Biochemist: The target is a rhodanese-related sulfurtransferase from Bacillales, possibly just one domain of it. The binder is a nanobody, and both chains are numbered sequentially, without an antibody scheme.

Target: MDILNWLEHWFHNNCNGDWEHCHGIRIGTLDNPGWCVEISLFETYLEDSPFRNVKIERSNDDWIHCTAEDNVFKGYGGVKNLEEILNIFRKWASG

Starting nanobody: QVQLQESGGGLVQAGGSLRLSCAGSGRLSDINVMAWFRQAPGKEREFVSSIWWSNGRTVYRDSVKGRFTIARDNAANAVYLQMNSLKPEDTAVYYCAAYDGEEALTYWGQGTQVTVSS

What is the site like?

Structural biologist: It combines helices near both ends of the chain with loops, and mixes aromatic, polar and charged side chains. Every structure and effect here is predicted, with no binding measurements behind it.

Biochemist: What does N55→D in the nanobody's CDR2 do?

Structural biologist: Predicted affinity holds about steady. The starting design has no reliable placement on the target, and adding this negative charge does not supply one. We keep the start as the incumbent, the best design so far.

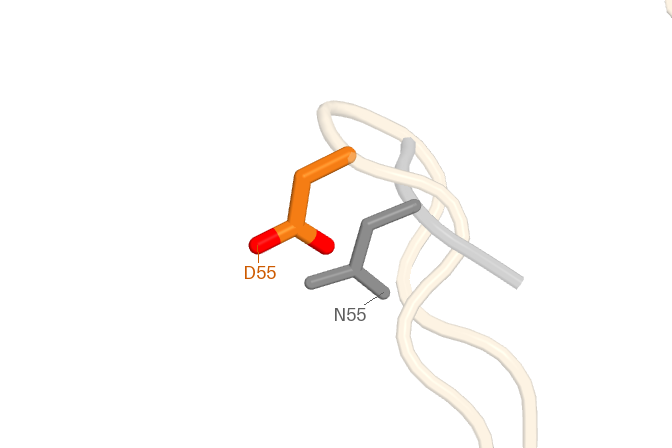
N55→D, with no target residue near enough to draw; close-ups show old side chains in gray, new ones in orange and target residues in blue. These views use one predicted model apiece and draw its polar contacts as dashes; the text goes by what most predictions agree on, which may be fewer bonds.

Biochemist: And V59→N, also in CDR2?

Structural biologist: Predicted affinity is essentially unchanged. With either the hydrophobic valine or the polar amide, the binding mode is uncertain, so valine stays.

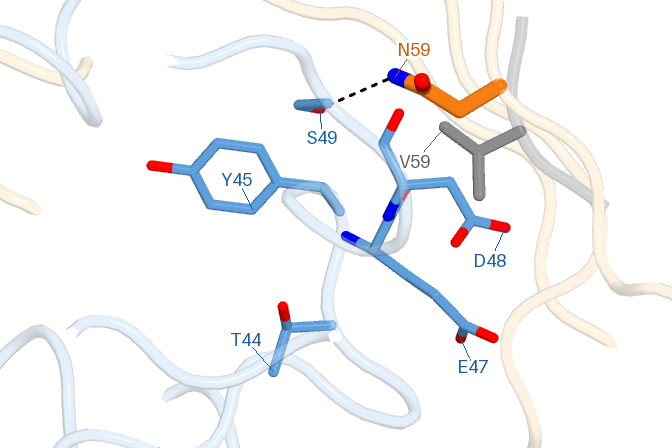
V59→N with target T44, Y45, E47, D48 and S49.

Biochemist: What about V59→L?

Structural biologist: Predicted affinity falls. Leucine is longer and still hydrophobic, but neither design docks convincingly, so contacts cannot explain the drop. The incumbent stands.

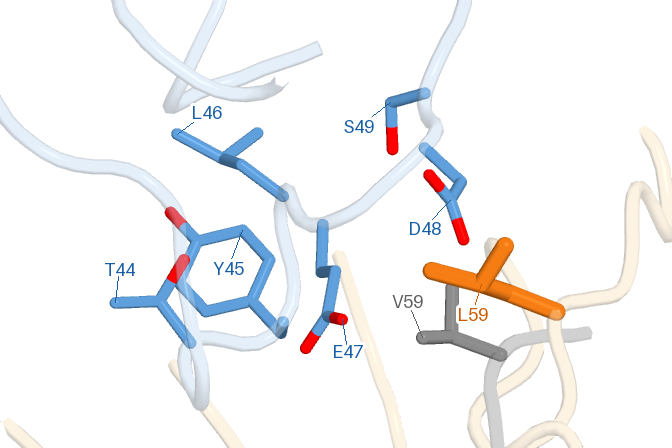
V59→L beside the target stretch from T44 to S49.

Biochemist: How does Y99→W in CDR3 fare?

Structural biologist: There is no real change in predicted affinity. The larger ring leaves the placement unresolved, and we keep tyrosine.

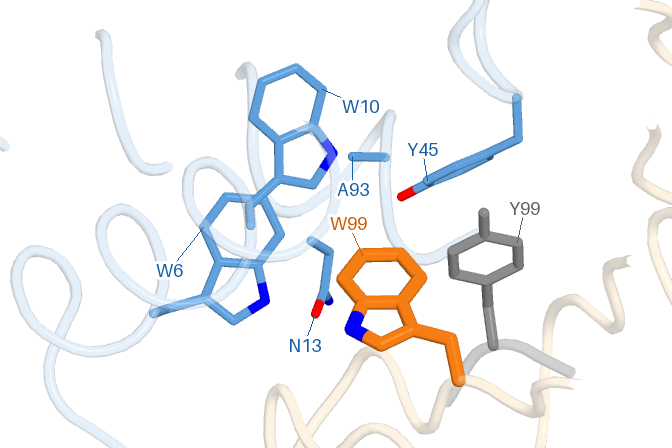
Y99→W with target W6, W10, N13, Y45 and A93.

Biochemist: And R57→L in CDR2?

Structural biologist: Predicted affinity rises sharply. The arginine design had no dependable pose; now there is one, with leucine resting against target P50. Proline's nonpolar ring plausibly suits a hydrophobic neighbor better than a long, charged one. This becomes the incumbent.

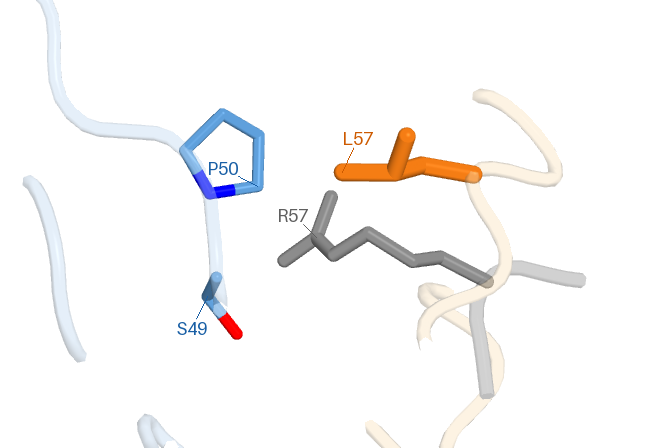
R57→L with target S49 and P50.

Biochemist: What happens with V33→Q in CDR1?

Structural biologist: Predicted affinity decreases steeply. Valine sits against target Y45, and with glutamine the pose becomes unreliable. A compact nonpolar group probably fits that ring better than a longer amide needing hydrogen-bond partners. Valine stays.

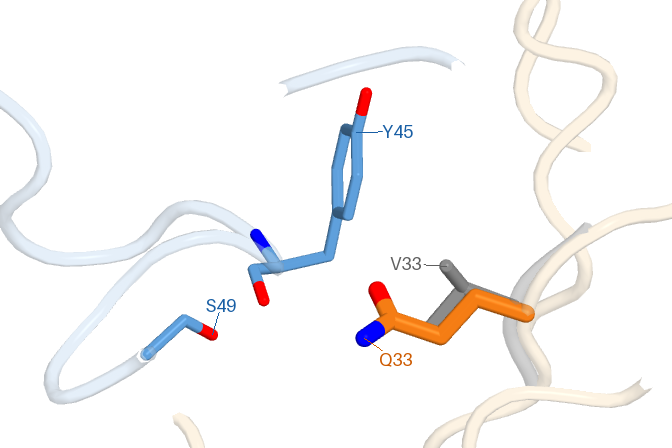
V33→Q laid onto the earlier design's pose, with target Y45 and S49.

Biochemist: Take Y99→M + A104→V, both in CDR3.

Structural biologist: Predicted affinity falls a long way. In the incumbent, Y99 touches target Y45, while A104 nestles against target W6, H9 and W10 and hydrogen-bonds through its backbone to N13. The variant has no trustworthy placement. Valine may crowd alanine's niche, but this step cannot separate the two substitutions. Neither is kept.

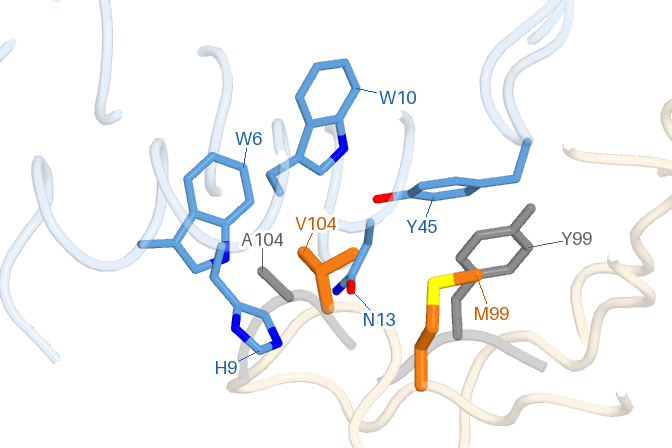
Y99→M + A104→V with target W6, H9, W10, N13 and Y45.

Biochemist: How about N32→Y in CDR1?

Structural biologist: There is a large decrease in predicted affinity. Asparagine hydrogen-bonds to the backbone of target A93 and S94 and lies against S94. With tyrosine, confidence in the pose is lost, perhaps because a bulky ring cannot reproduce the amide's short-range bonds. We keep N32.

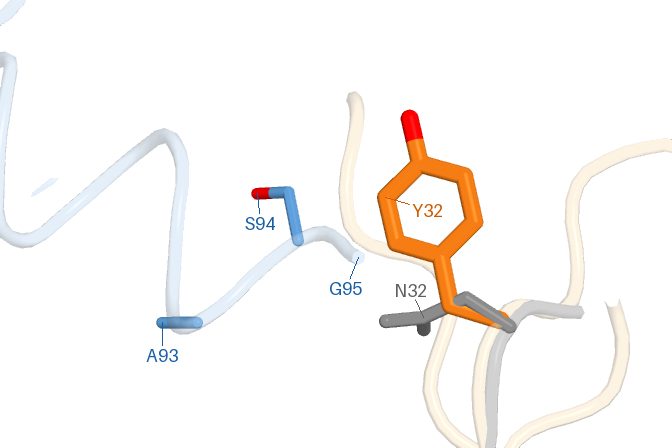
N32→Y with target A93, S94 and G95.

Biochemist: And Y99→V?

Structural biologist: Predicted affinity increases. Valine touches target Y45 just as tyrosine did. Elsewhere, nanobody E102 gains a salt bridge with target R90, and framework E44 comes against target E43. The smaller side chain may let CDR3 settle better while preserving the nonpolar contact. This is the new incumbent.

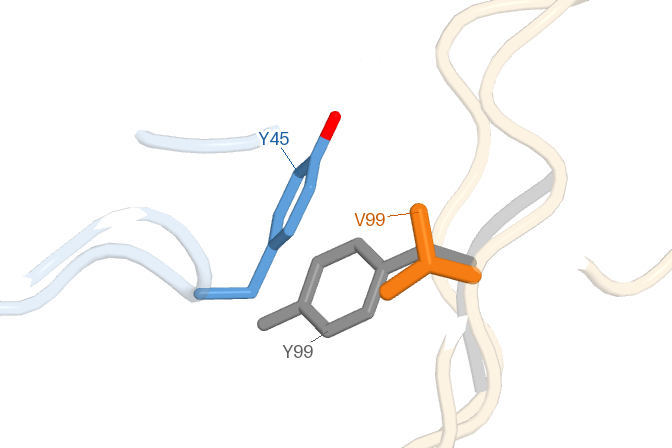
Y99→V with target Y45.

Biochemist: What comes of L57→V + G101→Q?

Structural biologist: Predicted affinity drops off: it falls sharply. Before, CDR2's L57 reached target P50, and the backbone of CDR3's G101 hydrogen-bonded to target W6 and S94. Afterward the nanobody cannot be placed with confidence. Valine could be too short, glutamine too bulky, or both. The pair is discarded.

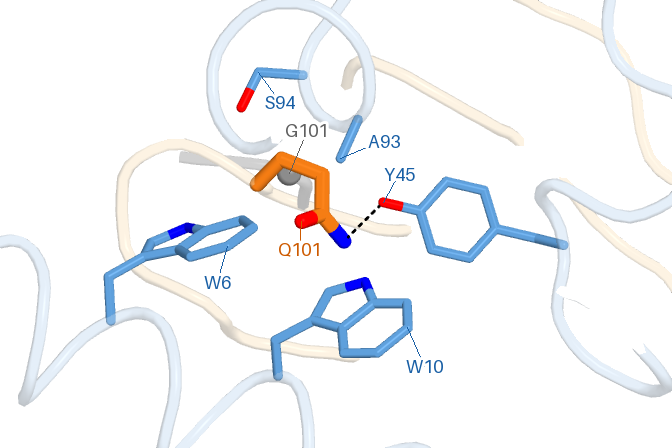
G101→Q with target W6, W10, Y45, A93 and S94.

Biochemist: And G101→T alone?

Structural biologist: Predicted affinity decreases. Threonine retains the backbone bonds to target W6 and S94 and adds contact with Y45, A93 and S94. Nanobody W52 also reaches target A93, and E103's backbone bonds to target H9. But nanobody N32 loses its hold on A93 and S94. A side chain here seems to displace a more valuable interaction, so glycine stays.

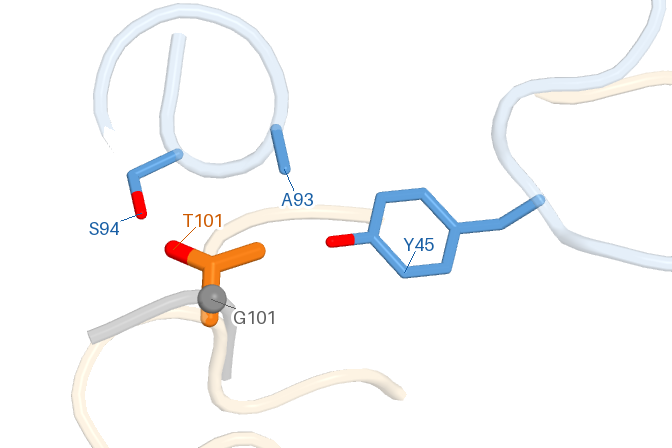
G101→T with target Y45, A93 and S94.

Biochemist: What about E103→N + T106→E in CDR3?

Structural biologist: Predicted affinity rises. Position 103 stays peripheral: glutamate grazed target M1 and H9, and asparagine also brushes W6. At 106, threonine's backbone hydrogen bond to target N13 gives way to simple contact from glutamate. Nanobody E102 gains a backbone bond to target S94, and E44 leaves the like-charged target E43. Those shifts may help, but neither substitution can be credited alone. Both enter the incumbent.

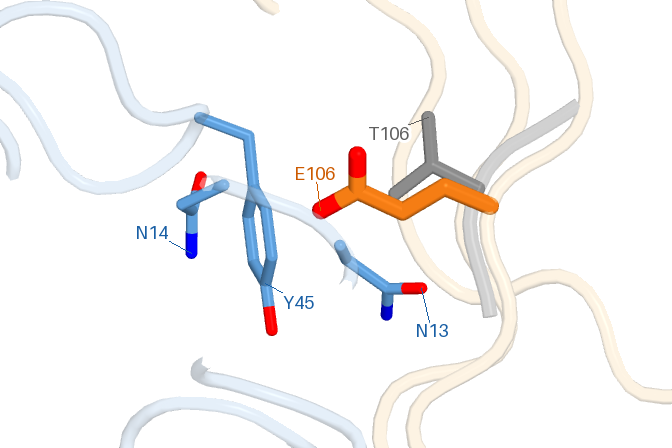
T106→E with target N13, N14 and Y45.

Biochemist: Then E106→Y?

Structural biologist: Predicted affinity falls steeply. Glutamate touched target N13; tyrosine reaches N14 and Y45 as well and hydrogen-bonds to N14. Nanobody R61 even gains a salt bridge with target E47. These added contacts do not explain the loss, and E106 stays.

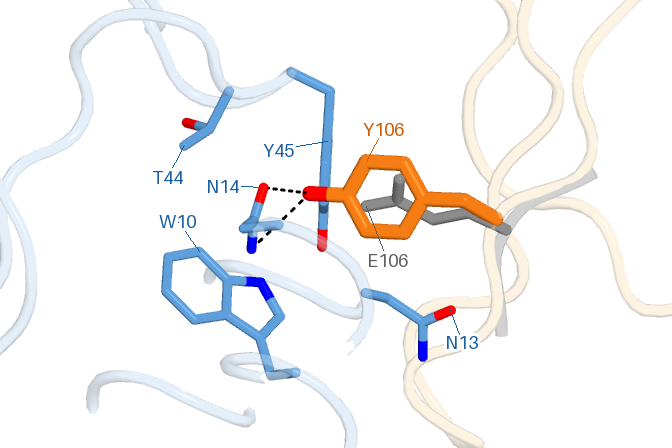
E106→Y with target W10, N13, N14, T44 and Y45.

Biochemist: How does S50→I in CDR2 do?

Structural biologist: The result is a large fall in predicted affinity. Serine only skims target Y45 and S49. Isoleucine presses against Y45, while framework F37 loses contact with target T44 and Y45. The added bulk probably holds that loop away from the framework. We keep serine.

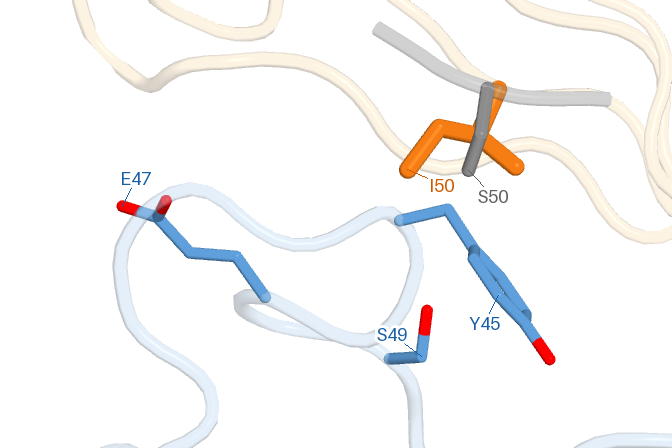
S50→I with target Y45, E47 and S49.

Biochemist: And V99→Y, on this background?

Structural biologist: Predicted affinity decreases. Either residue touches target Y45, but with tyrosine, nanobody F37 no longer does. That agrees with the earlier step in the opposite direction and suggests that valine leaves more room around Y45. It stays.

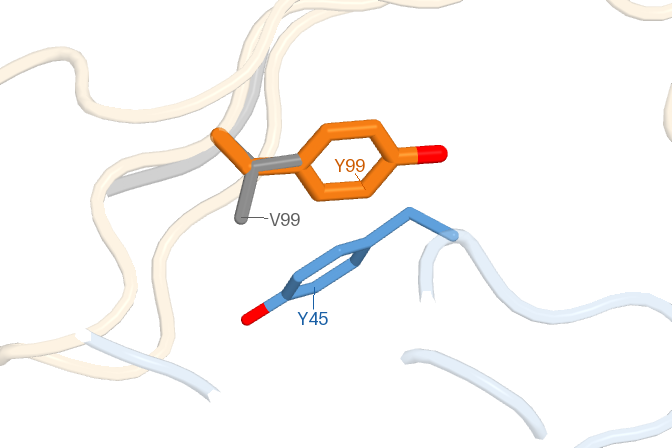
V99→Y with target Y45.

Biochemist: What does E102→Y in CDR3 do?

Structural biologist: Predicted affinity stays about level. Tyrosine keeps the backbone hydrogen bonds to target W6, R90 and S94 but gives up the salt bridge with R90. The backbone thus appears to matter more here than the charge. The incumbent is unchanged.

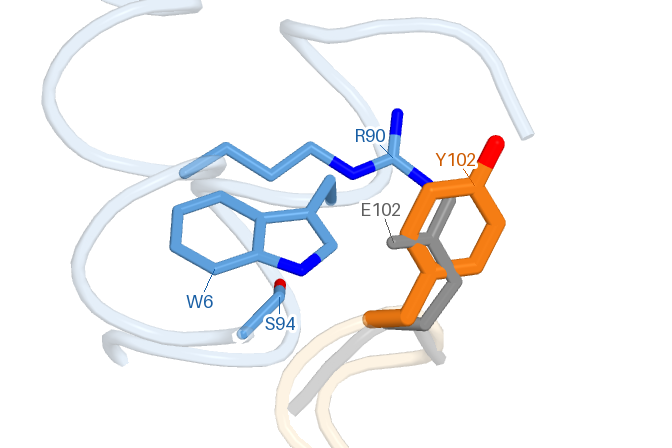
E102→Y with target W6, R90 and S94.

Biochemist: Which design is best overall?

Structural biologist: The one carrying R57→L + Y99→V + E103→N + T106→E. Its predicted affinity is far above the start's, and its interface is modelled with confidence.

Final nanobody: QVQLQESGGGLVQAGGSLRLSCAGSGRLSDINVMAWFRQAPGKEREFVSSIWWSNGLTVYRDSVKGRFTIARDNAANAVYLQMNSLKPEDTAVYYCAAVDGENALEYWGQGTQVTVSS

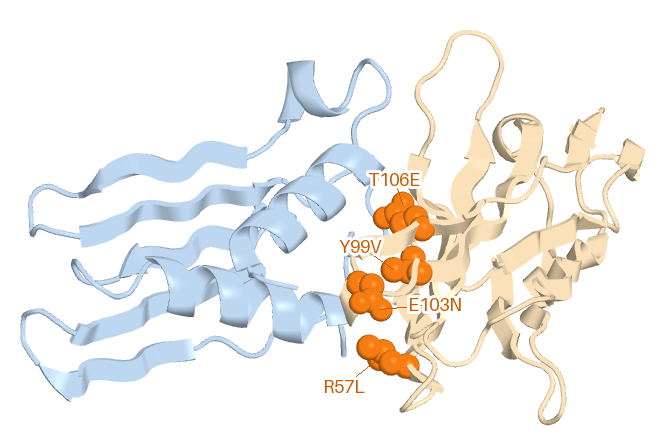
The whole final complex, with the target pale blue, the nanobody pale orange and side chains that differ from the start as orange spheres.

Biochemist: So what does this target want from a binder?

Structural biologist: The predictions favor a nonpolar cradle around target Y45, formed by nanobody V33, F37, F47, W52 and V99. Compact residues suit 33 and 99, and a small serine at 50 appears to leave room for F37. Alongside, they favor leucine over arginine at 57, against target P50, while V59 lies against target D48 and S49.

At the target's C-terminal end, the modelled interface relies on hydrogen bonds: nanobody N32 to the backbone of A93 and S94, and S54 to that of G95. CDR3 contributes its own backbone, with G101 and E102 bonding to target W6 and S94, and E102 also to R90. Glycine is preferred at 101, whereas 102 tolerates tyrosine. The small A104 fits against target W6, H9 and W10, and E106 meets N13, though neither A104 nor the N103 and E106 pair has its benefit isolated. Framework E44 remains near the acidic target D18 and E43, a possible but untested liability.

The predictions disfavor glutamine at 33, tyrosine at 32, 99 or 106, and added bulk at 50 or 101. Above all, avoid judging a substitution by the contacts it adds, since here those often come with lower predicted affinity, sometimes as a neighbor loses its grip.